# Minibinder substitutions against an Actinomycetes SRPBCC family protein

The target was an SRPBCC family protein from Actinomycetes.

Target sequence: MDLNFYRFDLSWTVGHPKEAVFDALVAIDEYPRWWPDYRRVERIDDEAVAIALRSSLPYTLRVTNRFLIRDAPGGHFRLALDGDIAGWIDFAVTDRGDGSTDVHITQECTARKKLLRVFAPVARRAFAHNHALTMRRGHLGLDRLLSTSHQR

Starting minibinder: EEDEDEDEEEEEGEELLAFARWIFERFGVSRAEVEALFRAAKRLLNDEHLEEFRAALREYLRERRR

Structure prediction before any mutation:
Amino acid sequence: MDLNFYRFDLSWTVGHPKEAVFDALVAIDEYPRWWPDYRRVERIDDEAVAIALRSSLPYTLRVTNRFLIRDAPGGHFRLALDGDIAGWIDFAVTDRGDGSTDVHITQECTARKKLLRVFAPVARRAFAHNHALTMRRGHLGLDRLLSTSHQR
Amino acid sequence: EEDEDEDEEEEEGEELLAFARWIFERFGVSRAEVEALFRAAKRLLNDEHLEEFRAALREYLRERRR
């Protein structure tokens, strides 16, 4: 087993329409407004951004996100990850039929950051938990964003 | 740019050492885990950071023997 390889698979239910959810998720340069773990996002070009991620553990991940798939009609996009981690993250957005939306999020990546690689033998589960906390804050942040921005 | 790369490497080294202290203060580390950490550090860190890591680990082990 490669201790530096991670696979994540989770889903969000968001109480807002599919189009609004998708539009917020593909606007990666807006993430710092609602997703607190995204501390900084700088646009590289039309397809890519450089991000600084900081969750609950005391380190920052610097990663480039680049679109591999962008399918608005299908509610699907995938980002290549390069930098402190390498791999991809995938978002599949589906209308639930009741005015809410499901977001299926999958990710496969390998840690490149020396901190993660040195500590993988003892802290792999803590790193995975850190990812889960980031994703929970994203879920709550997105729901809050969509609940407040259009009503105000 | 070379200045930006140097700053990032120094920041990463400082960050790693701070994280090491954070982990050691919060979690016990078994003898086997110490050996695994050192093997990974020896493989991945430059000489200066490895020596600092070794010193931090040595201090942690000294306090644990009490």

All structures and effects on binding described here were predicted by computation, and none was measured.

## The binding face of helix 1

Step 1 introduced E15K, L16I and E33P into the starting binder, the initial baseline. Predicted affinity was much lower, and the variant could not be placed reliably on the target. Binder E15 had formed a salt bridge with target K113, hydrogen-bonded to the backbone of target T60 and rested against target Y59. Lysine would put like charges together, while proline could distort binder helix 2.

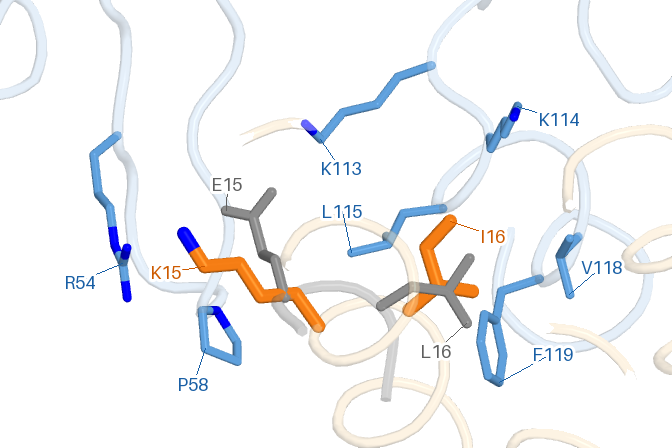
E15K and L16I near target K113, K114, L115 and F119, overlaid on the baseline pose, with old side chains gray, new ones orange and target residues blue. These views use one predicted model apiece and draw its polar contacts as dashes; the description keeps to bonds found in a majority of the models.

In step 2, E15D, I23V and A41K gave what is expected to be a far weaker binder. No dependable complex emerged. Aspartate kept the negative charge but may have been too short to reach both target K113 and T60, and valine offered less surface to target F119 than isoleucine had.

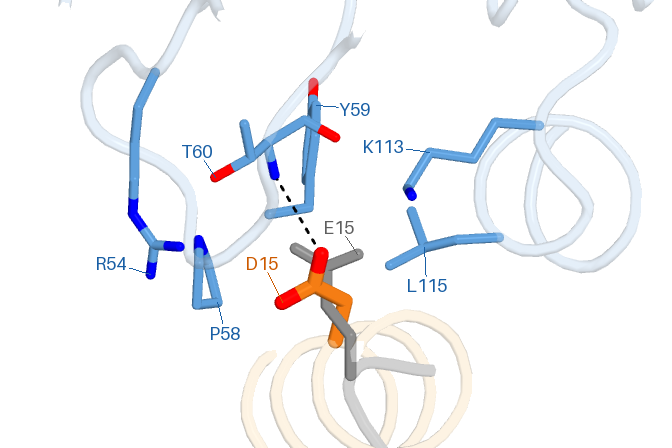
E15D beside target Y59, T60 and K113.

Step 3 combined E15I, E33W and F53I, and predicted affinity fell sharply. The binding mode was uncertain. Isoleucine could make neither of the polar interactions of binder E15. The other substitutions altered binder E33, which had lain against target V122, and removed the helix 3 ring that had met target F119.

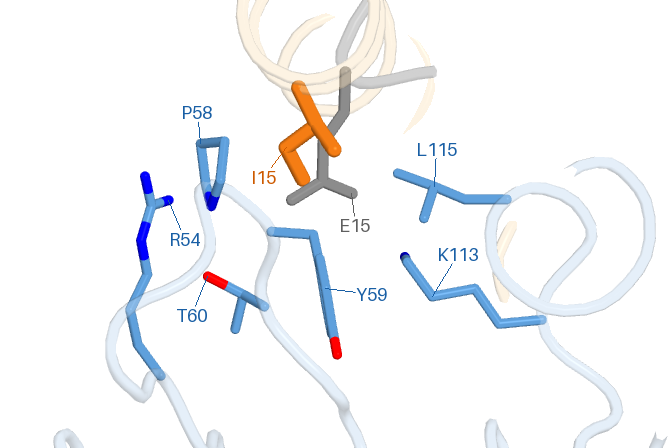
E15I near target Y59, T60 and K113, superimposed on the baseline pose.

With A20L and E33H in step 4, predicted affinity was again much lower. Binder A20 had contacted target F119, and binder E33 had contacted target V122. Without a trustworthy model of the new complex, the effect of the larger side chain could not be separated from that of the lost charge.

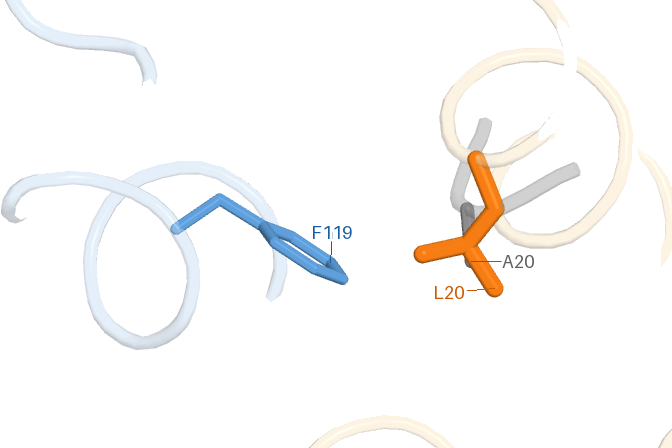
A20L next to target F119.

The step 5 variant, carrying L16M and F27Y, is expected to be a weaker binder. Binder L16 had nestled among target K114, L115, V118 and F119. Methionine kept three of these partners but lost V118, suggesting that an unbranched chain filled the site less well. Binder Y27 only grazed target A126.

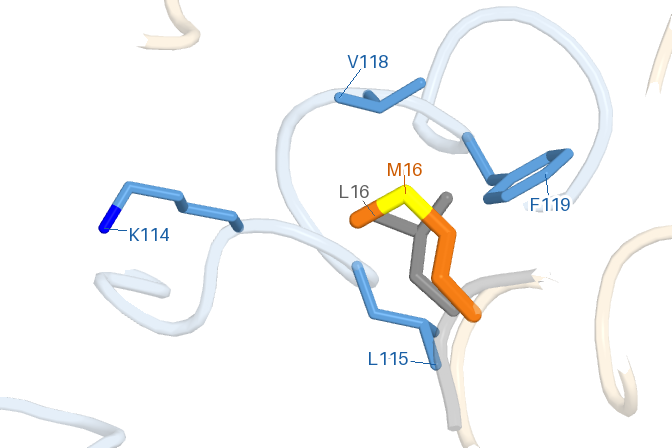
L16M among target K114, L115, V118 and F119.

## Position 44 and the edges of the interface

E12Q and L44F, in step 6, left predicted affinity essentially unchanged and were not adopted. Binder F44 preserved leucine's backbone hydrogen bond to target K114 and its contacts with target R117 and V118, and added packing against K114. Binder Q12 merely brushed that lysine, on which E12 had rested. Both substitutions may have been tolerated, or a gain may have offset a loss.

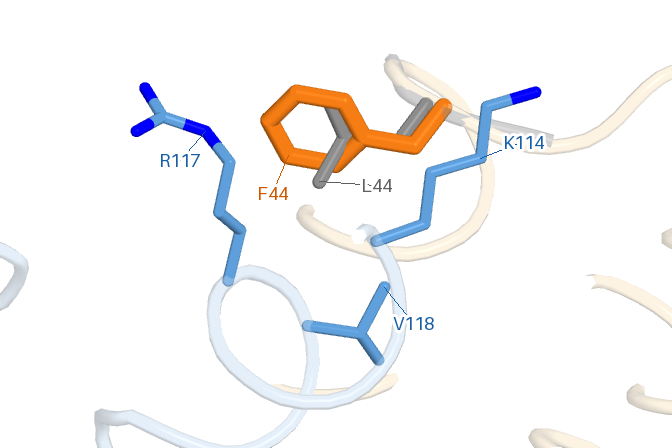
L44F alongside target K114, R117 and V118.

Step 7 paired E11K with F53Y and yielded a much lower predicted affinity. The model did not settle on a convincing arrangement. Binder E11 had no consistent target contact, whereas binder F53 had lain against target F119. A hydroxyl could be costly in such nonpolar surroundings, although the charge reversal may also have mattered.

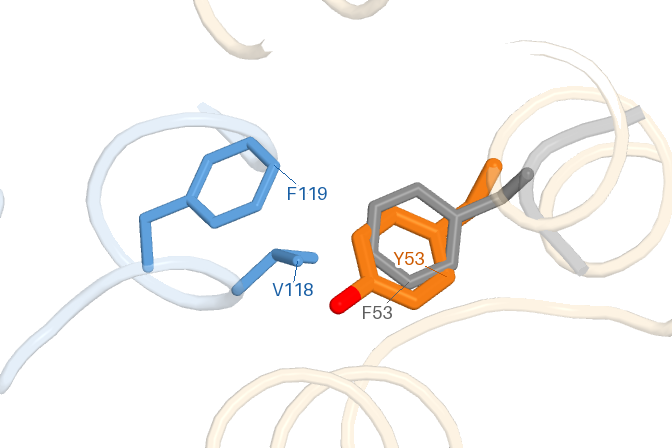
F53Y near target V118 and F119.

Step 8 made E11Q, F24V and L44I, and the result is expected to bind more weakly. Binder I44 contacted target K114, R117 and V118, but the backbone hydrogen bond to K114 was gone, perhaps because the β-branched residue shifted the local geometry. Binder position 24 lost its faint contact with target F119, and position 11 stayed clear of the target.

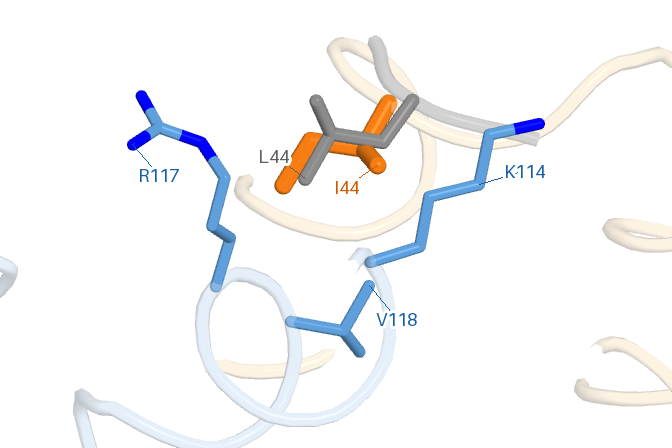
L44I with target K114, R117 and V118.

## The hydrophobic center and its neighbors

For L16Q, A36L and F53I in step 9, predicted affinity dropped steeply. No credible complex was obtained. Glutamine brought a polar amide to the largely hydrophobic site of binder L16, where it would probably lack hydrogen-bond partners. The variant also enlarged the binder alanine facing target P121 and gave up the ring at position 53.

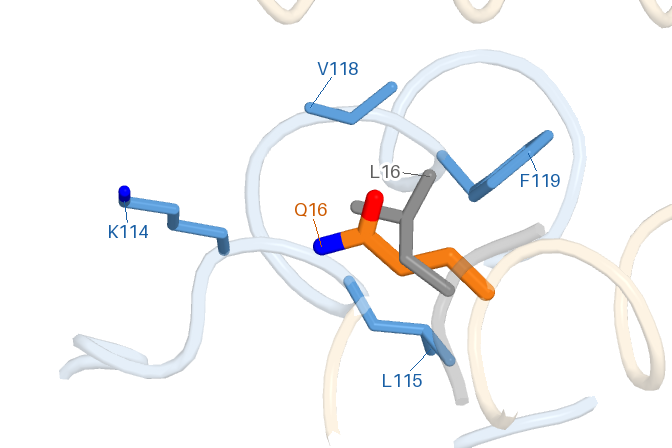
L16Q amid target K114, L115, V118 and F119.

Step 10 introduced E15M and A40P, which lowered predicted affinity. Binder M15 lay against target Y59 and L115, but the salt bridge and hydrogen bond disappeared, as did the contact between binder L16 and target K114. Nonpolar packing apparently did not replace the carboxylate. Binder P40 still met target V118, though it may have strained helix 2.

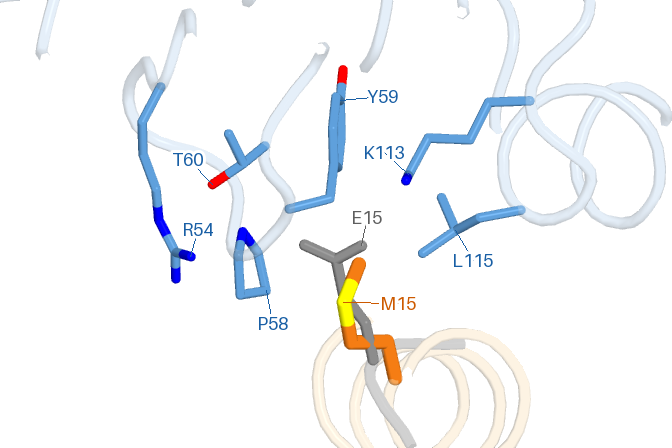
E15M near target Y59, T60, K113 and L115.

The combination of E15F, A20V and E33D in step 11 is expected to be a much weaker binder. Its position on the target was unresolved. Phenylalanine could not pair with target K113 as glutamate had, and the valine and aspartate, facing target F119 and V122 respectively, both favor helices less than the residues they replaced.

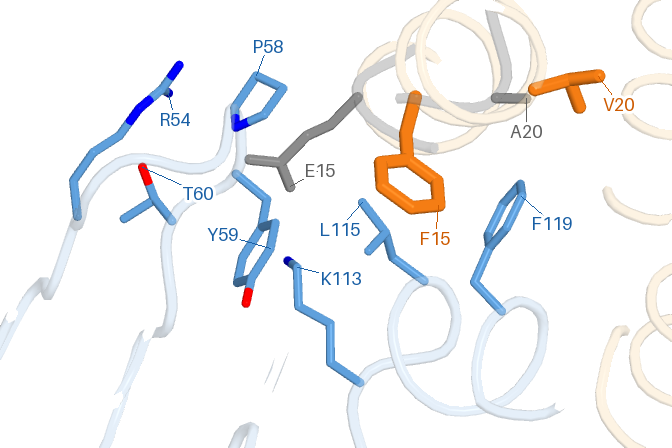
E15F and A20V near target Y59, K113 and F119, overlaid on the baseline pose.

In step 12, E15R, L16F and A40L reduced predicted affinity. Here too the modelled complex was unreliable. Arginine put a positive charge opposite target K113, and the two larger hydrophobic residues may have crowded target V118, which both binder L16 and A40 had contacted.

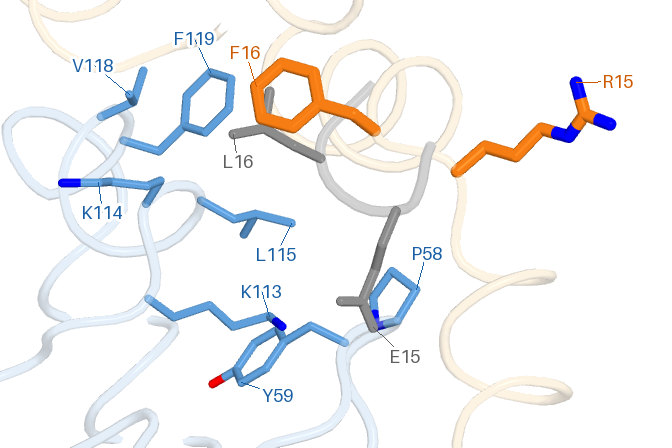
E15R and L16F beside target Y59, K113, V118 and F119.

Step 13 brought together A20L, F24L and F27Y. This variant is expected to be a much stronger binder and became the baseline. Binder L20 rested on target F119, as alanine had, and binder E15 gained a contact with target L115. Neither L24 nor Y27 touched the target consistently.

These modest contact changes did not explain the size of the effect. Enlarging position 20 while shrinking position 24, one helical turn away, may have improved packing around target F119. A20L and F27Y had each appeared in variants predicted to be weaker, so no single substitution could be credited.

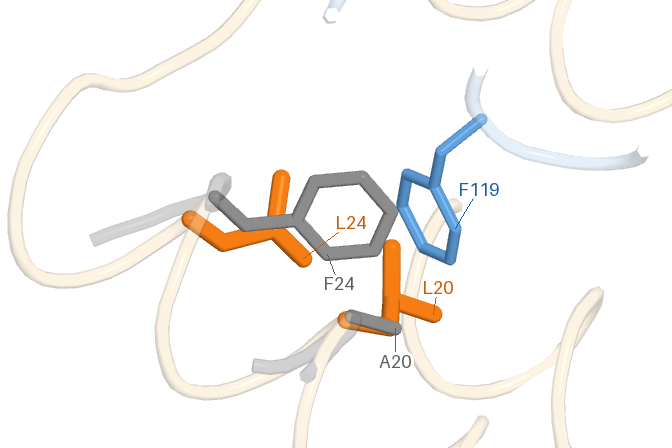
A20L and F24L near target F119.

Step 14 added I23L and L37A to the new baseline, and predicted affinity was far lower. The variant lacked a well-defined binding mode. Binder L37 had spanned target V118, F119 and V122, so alanine may have left a gap. Binder I23 had no persistent target contact in this baseline, but its shape could have mattered within the binder.

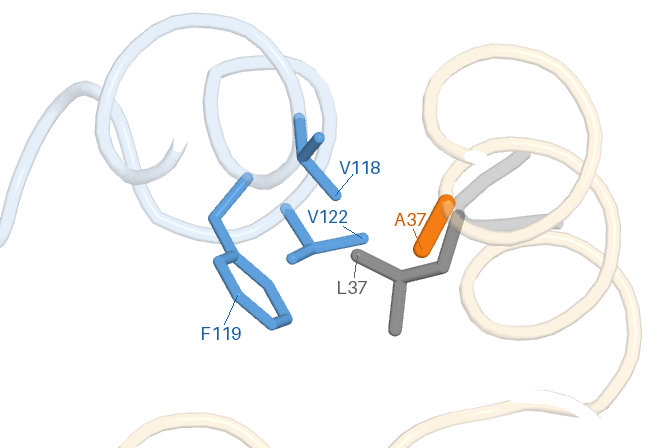
L37A opposite target V118, F119 and V122.

## The target loop at L57 and P58

A18V and W22Y, in step 15, made no appreciable difference to predicted affinity, and the baseline was retained. Like tryptophan, binder Y22 lay against target L57 and P58, suggesting that either ring could cover this loop. Binder V18 made no lasting target contact. Elsewhere, binder F19 picked up target L57, while binder L16 lost target K114.

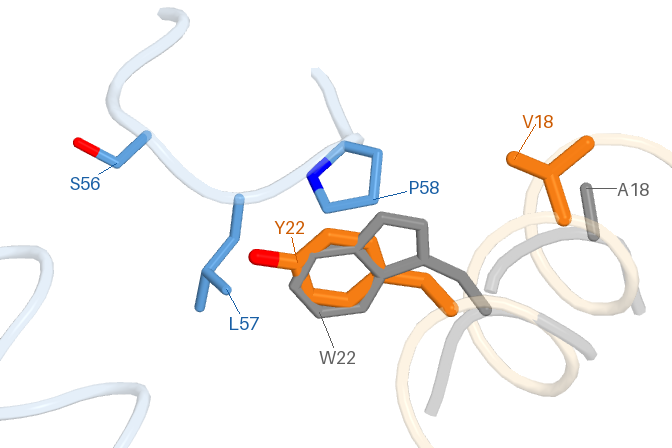
W22Y and A18V near target S56, L57 and P58.

## The target surface from K114 to V122

Step 16 tested I23L with A40R, giving a design expected to be a weaker binder. Binder R40 kept the contact with target V118, reached P121 and hydrogen-bonded to the backbone of R117, and binder L23 met target F119. However, target K114 lost both a backbone hydrogen bond with binder E12 and its packing with binder L16. The new contacts may have come at the cost of a shifted helix 1.

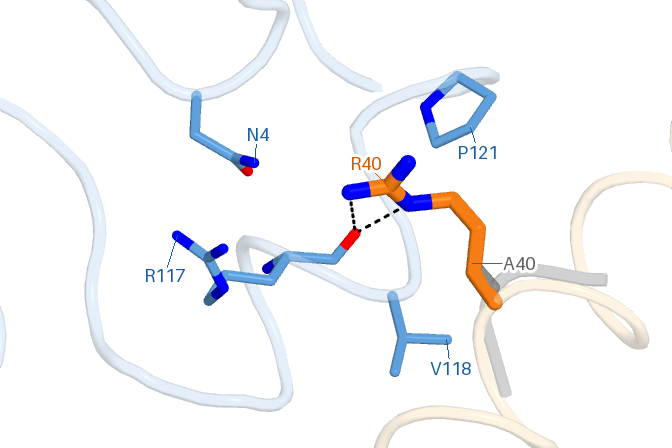
A40R beside target R117, V118 and P121.

In step 17, V29M and L37A raised predicted affinity, and both were carried into the baseline. Binder M29 reached from its loop to target V122, which valine had not steadily contacted. Binder A37 retained only a glancing contact with target V118, but binder A41 now rested against that residue.

L37A had also been part of step 14, so its effect seemed to depend on the accompanying substitution. Methionine may have covered surface that the leucine vacated, while the smaller residue let helix 2 sit closer.

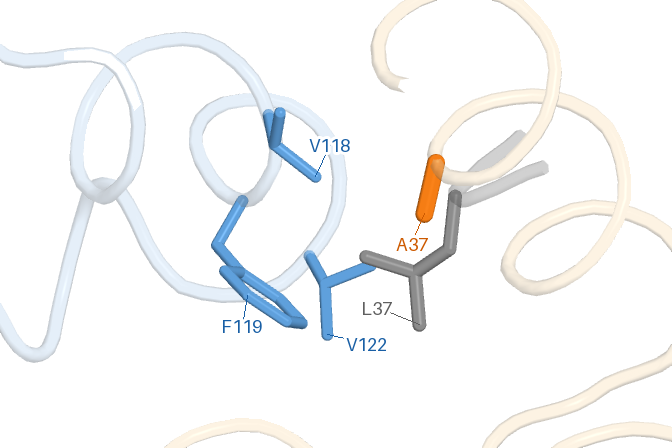
L37A facing target V118, F119 and V122.

Step 18 repeated I23L and A40R on this baseline, where predicted affinity was much lower. Binder L23 contacted target F119, as I23 now did, and binder R40 met target V118 and P121 without its earlier hydrogen bond. Binder E15 lost target L115, and binder A41 lost target V118. The long arginine may have held helix 2 away, although I23L could have contributed.

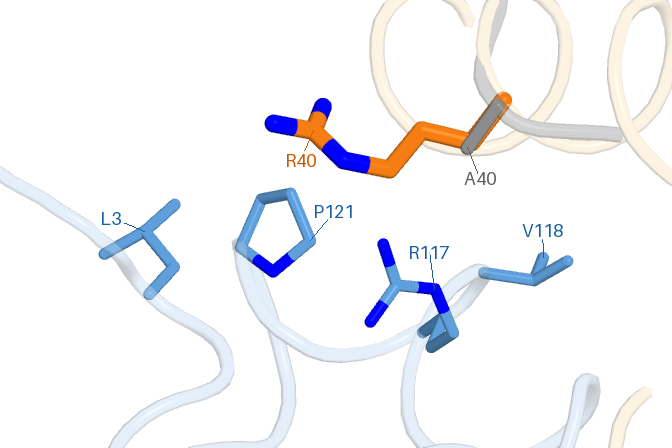
A40R near target R117, V118 and P121.

The L16M and E33H variant of step 19 is expected to be a far weaker binder. Binder M16 retained target L115 and F119 but lost K114 and, as in step 5, V118. Binder H33 still lay against target V122. The contacts of binder E15 with target L115 and binder A41 with target V118 also vanished, suggesting a looser fit across both helices.

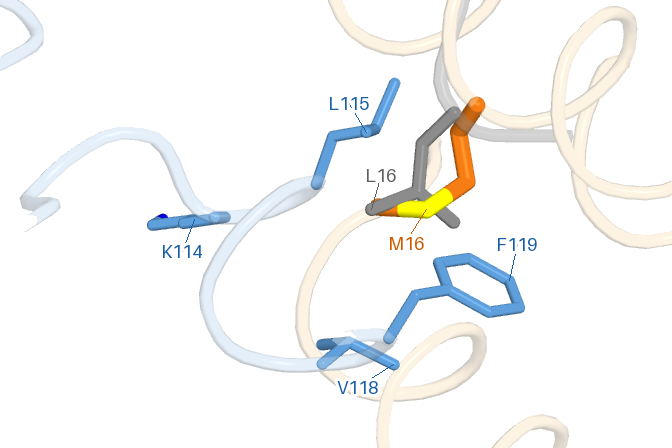
L16M with target K114, L115, V118 and F119.

## What the target wants from a binder

The best design was the step 17 variant, carrying A20L, F24L, F27Y, V29M and L37A. Its interface was modelled with confidence, and its predicted affinity was much higher than that of the starting binder.

Final sequence: EEDEDEDEEEEEGEELLAFLRWILERYGMSRAEVEAAFRAAKRLLNDEHLEEFRAALREYLRERRR

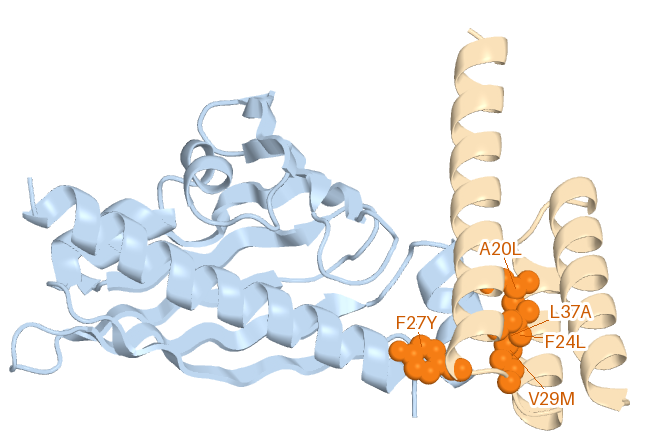
The final complex, with the target pale blue, the binder pale orange and side chains that differ from the start as orange spheres.

The predictions favored close hydrophobic coverage of target L115, V118, F119 and V122. Binder L16, F19, L20, I23 and F53 surrounded F119, with F19 also reaching target P58, Y59 and F127. Small alanines at binder positions 36, 40 and 41 lay against target P121 and V118, and binder M29 and E33 covered V122. Alanine at position 37 was favored only alongside M29.

At the margins, the predictions favored glutamate at binder position 15, paired with target K113 and the T60 backbone. An aromatic residue at binder position 22, tryptophan or tyrosine, covered target L57 and P58. Leucine or phenylalanine at binder position 44 preserved the backbone hydrogen bond to target K114.

Predicted affinity fell in every variant that replaced binder E15, L16, I23, E33, A40 or F53. Substitutions always came in groups, so these preferences remain inferences. The predictions argued most clearly against losing the carboxylate at position 15, reshaping the leucine at 16, and adding bulk at 40, even when a larger side chain made new contacts.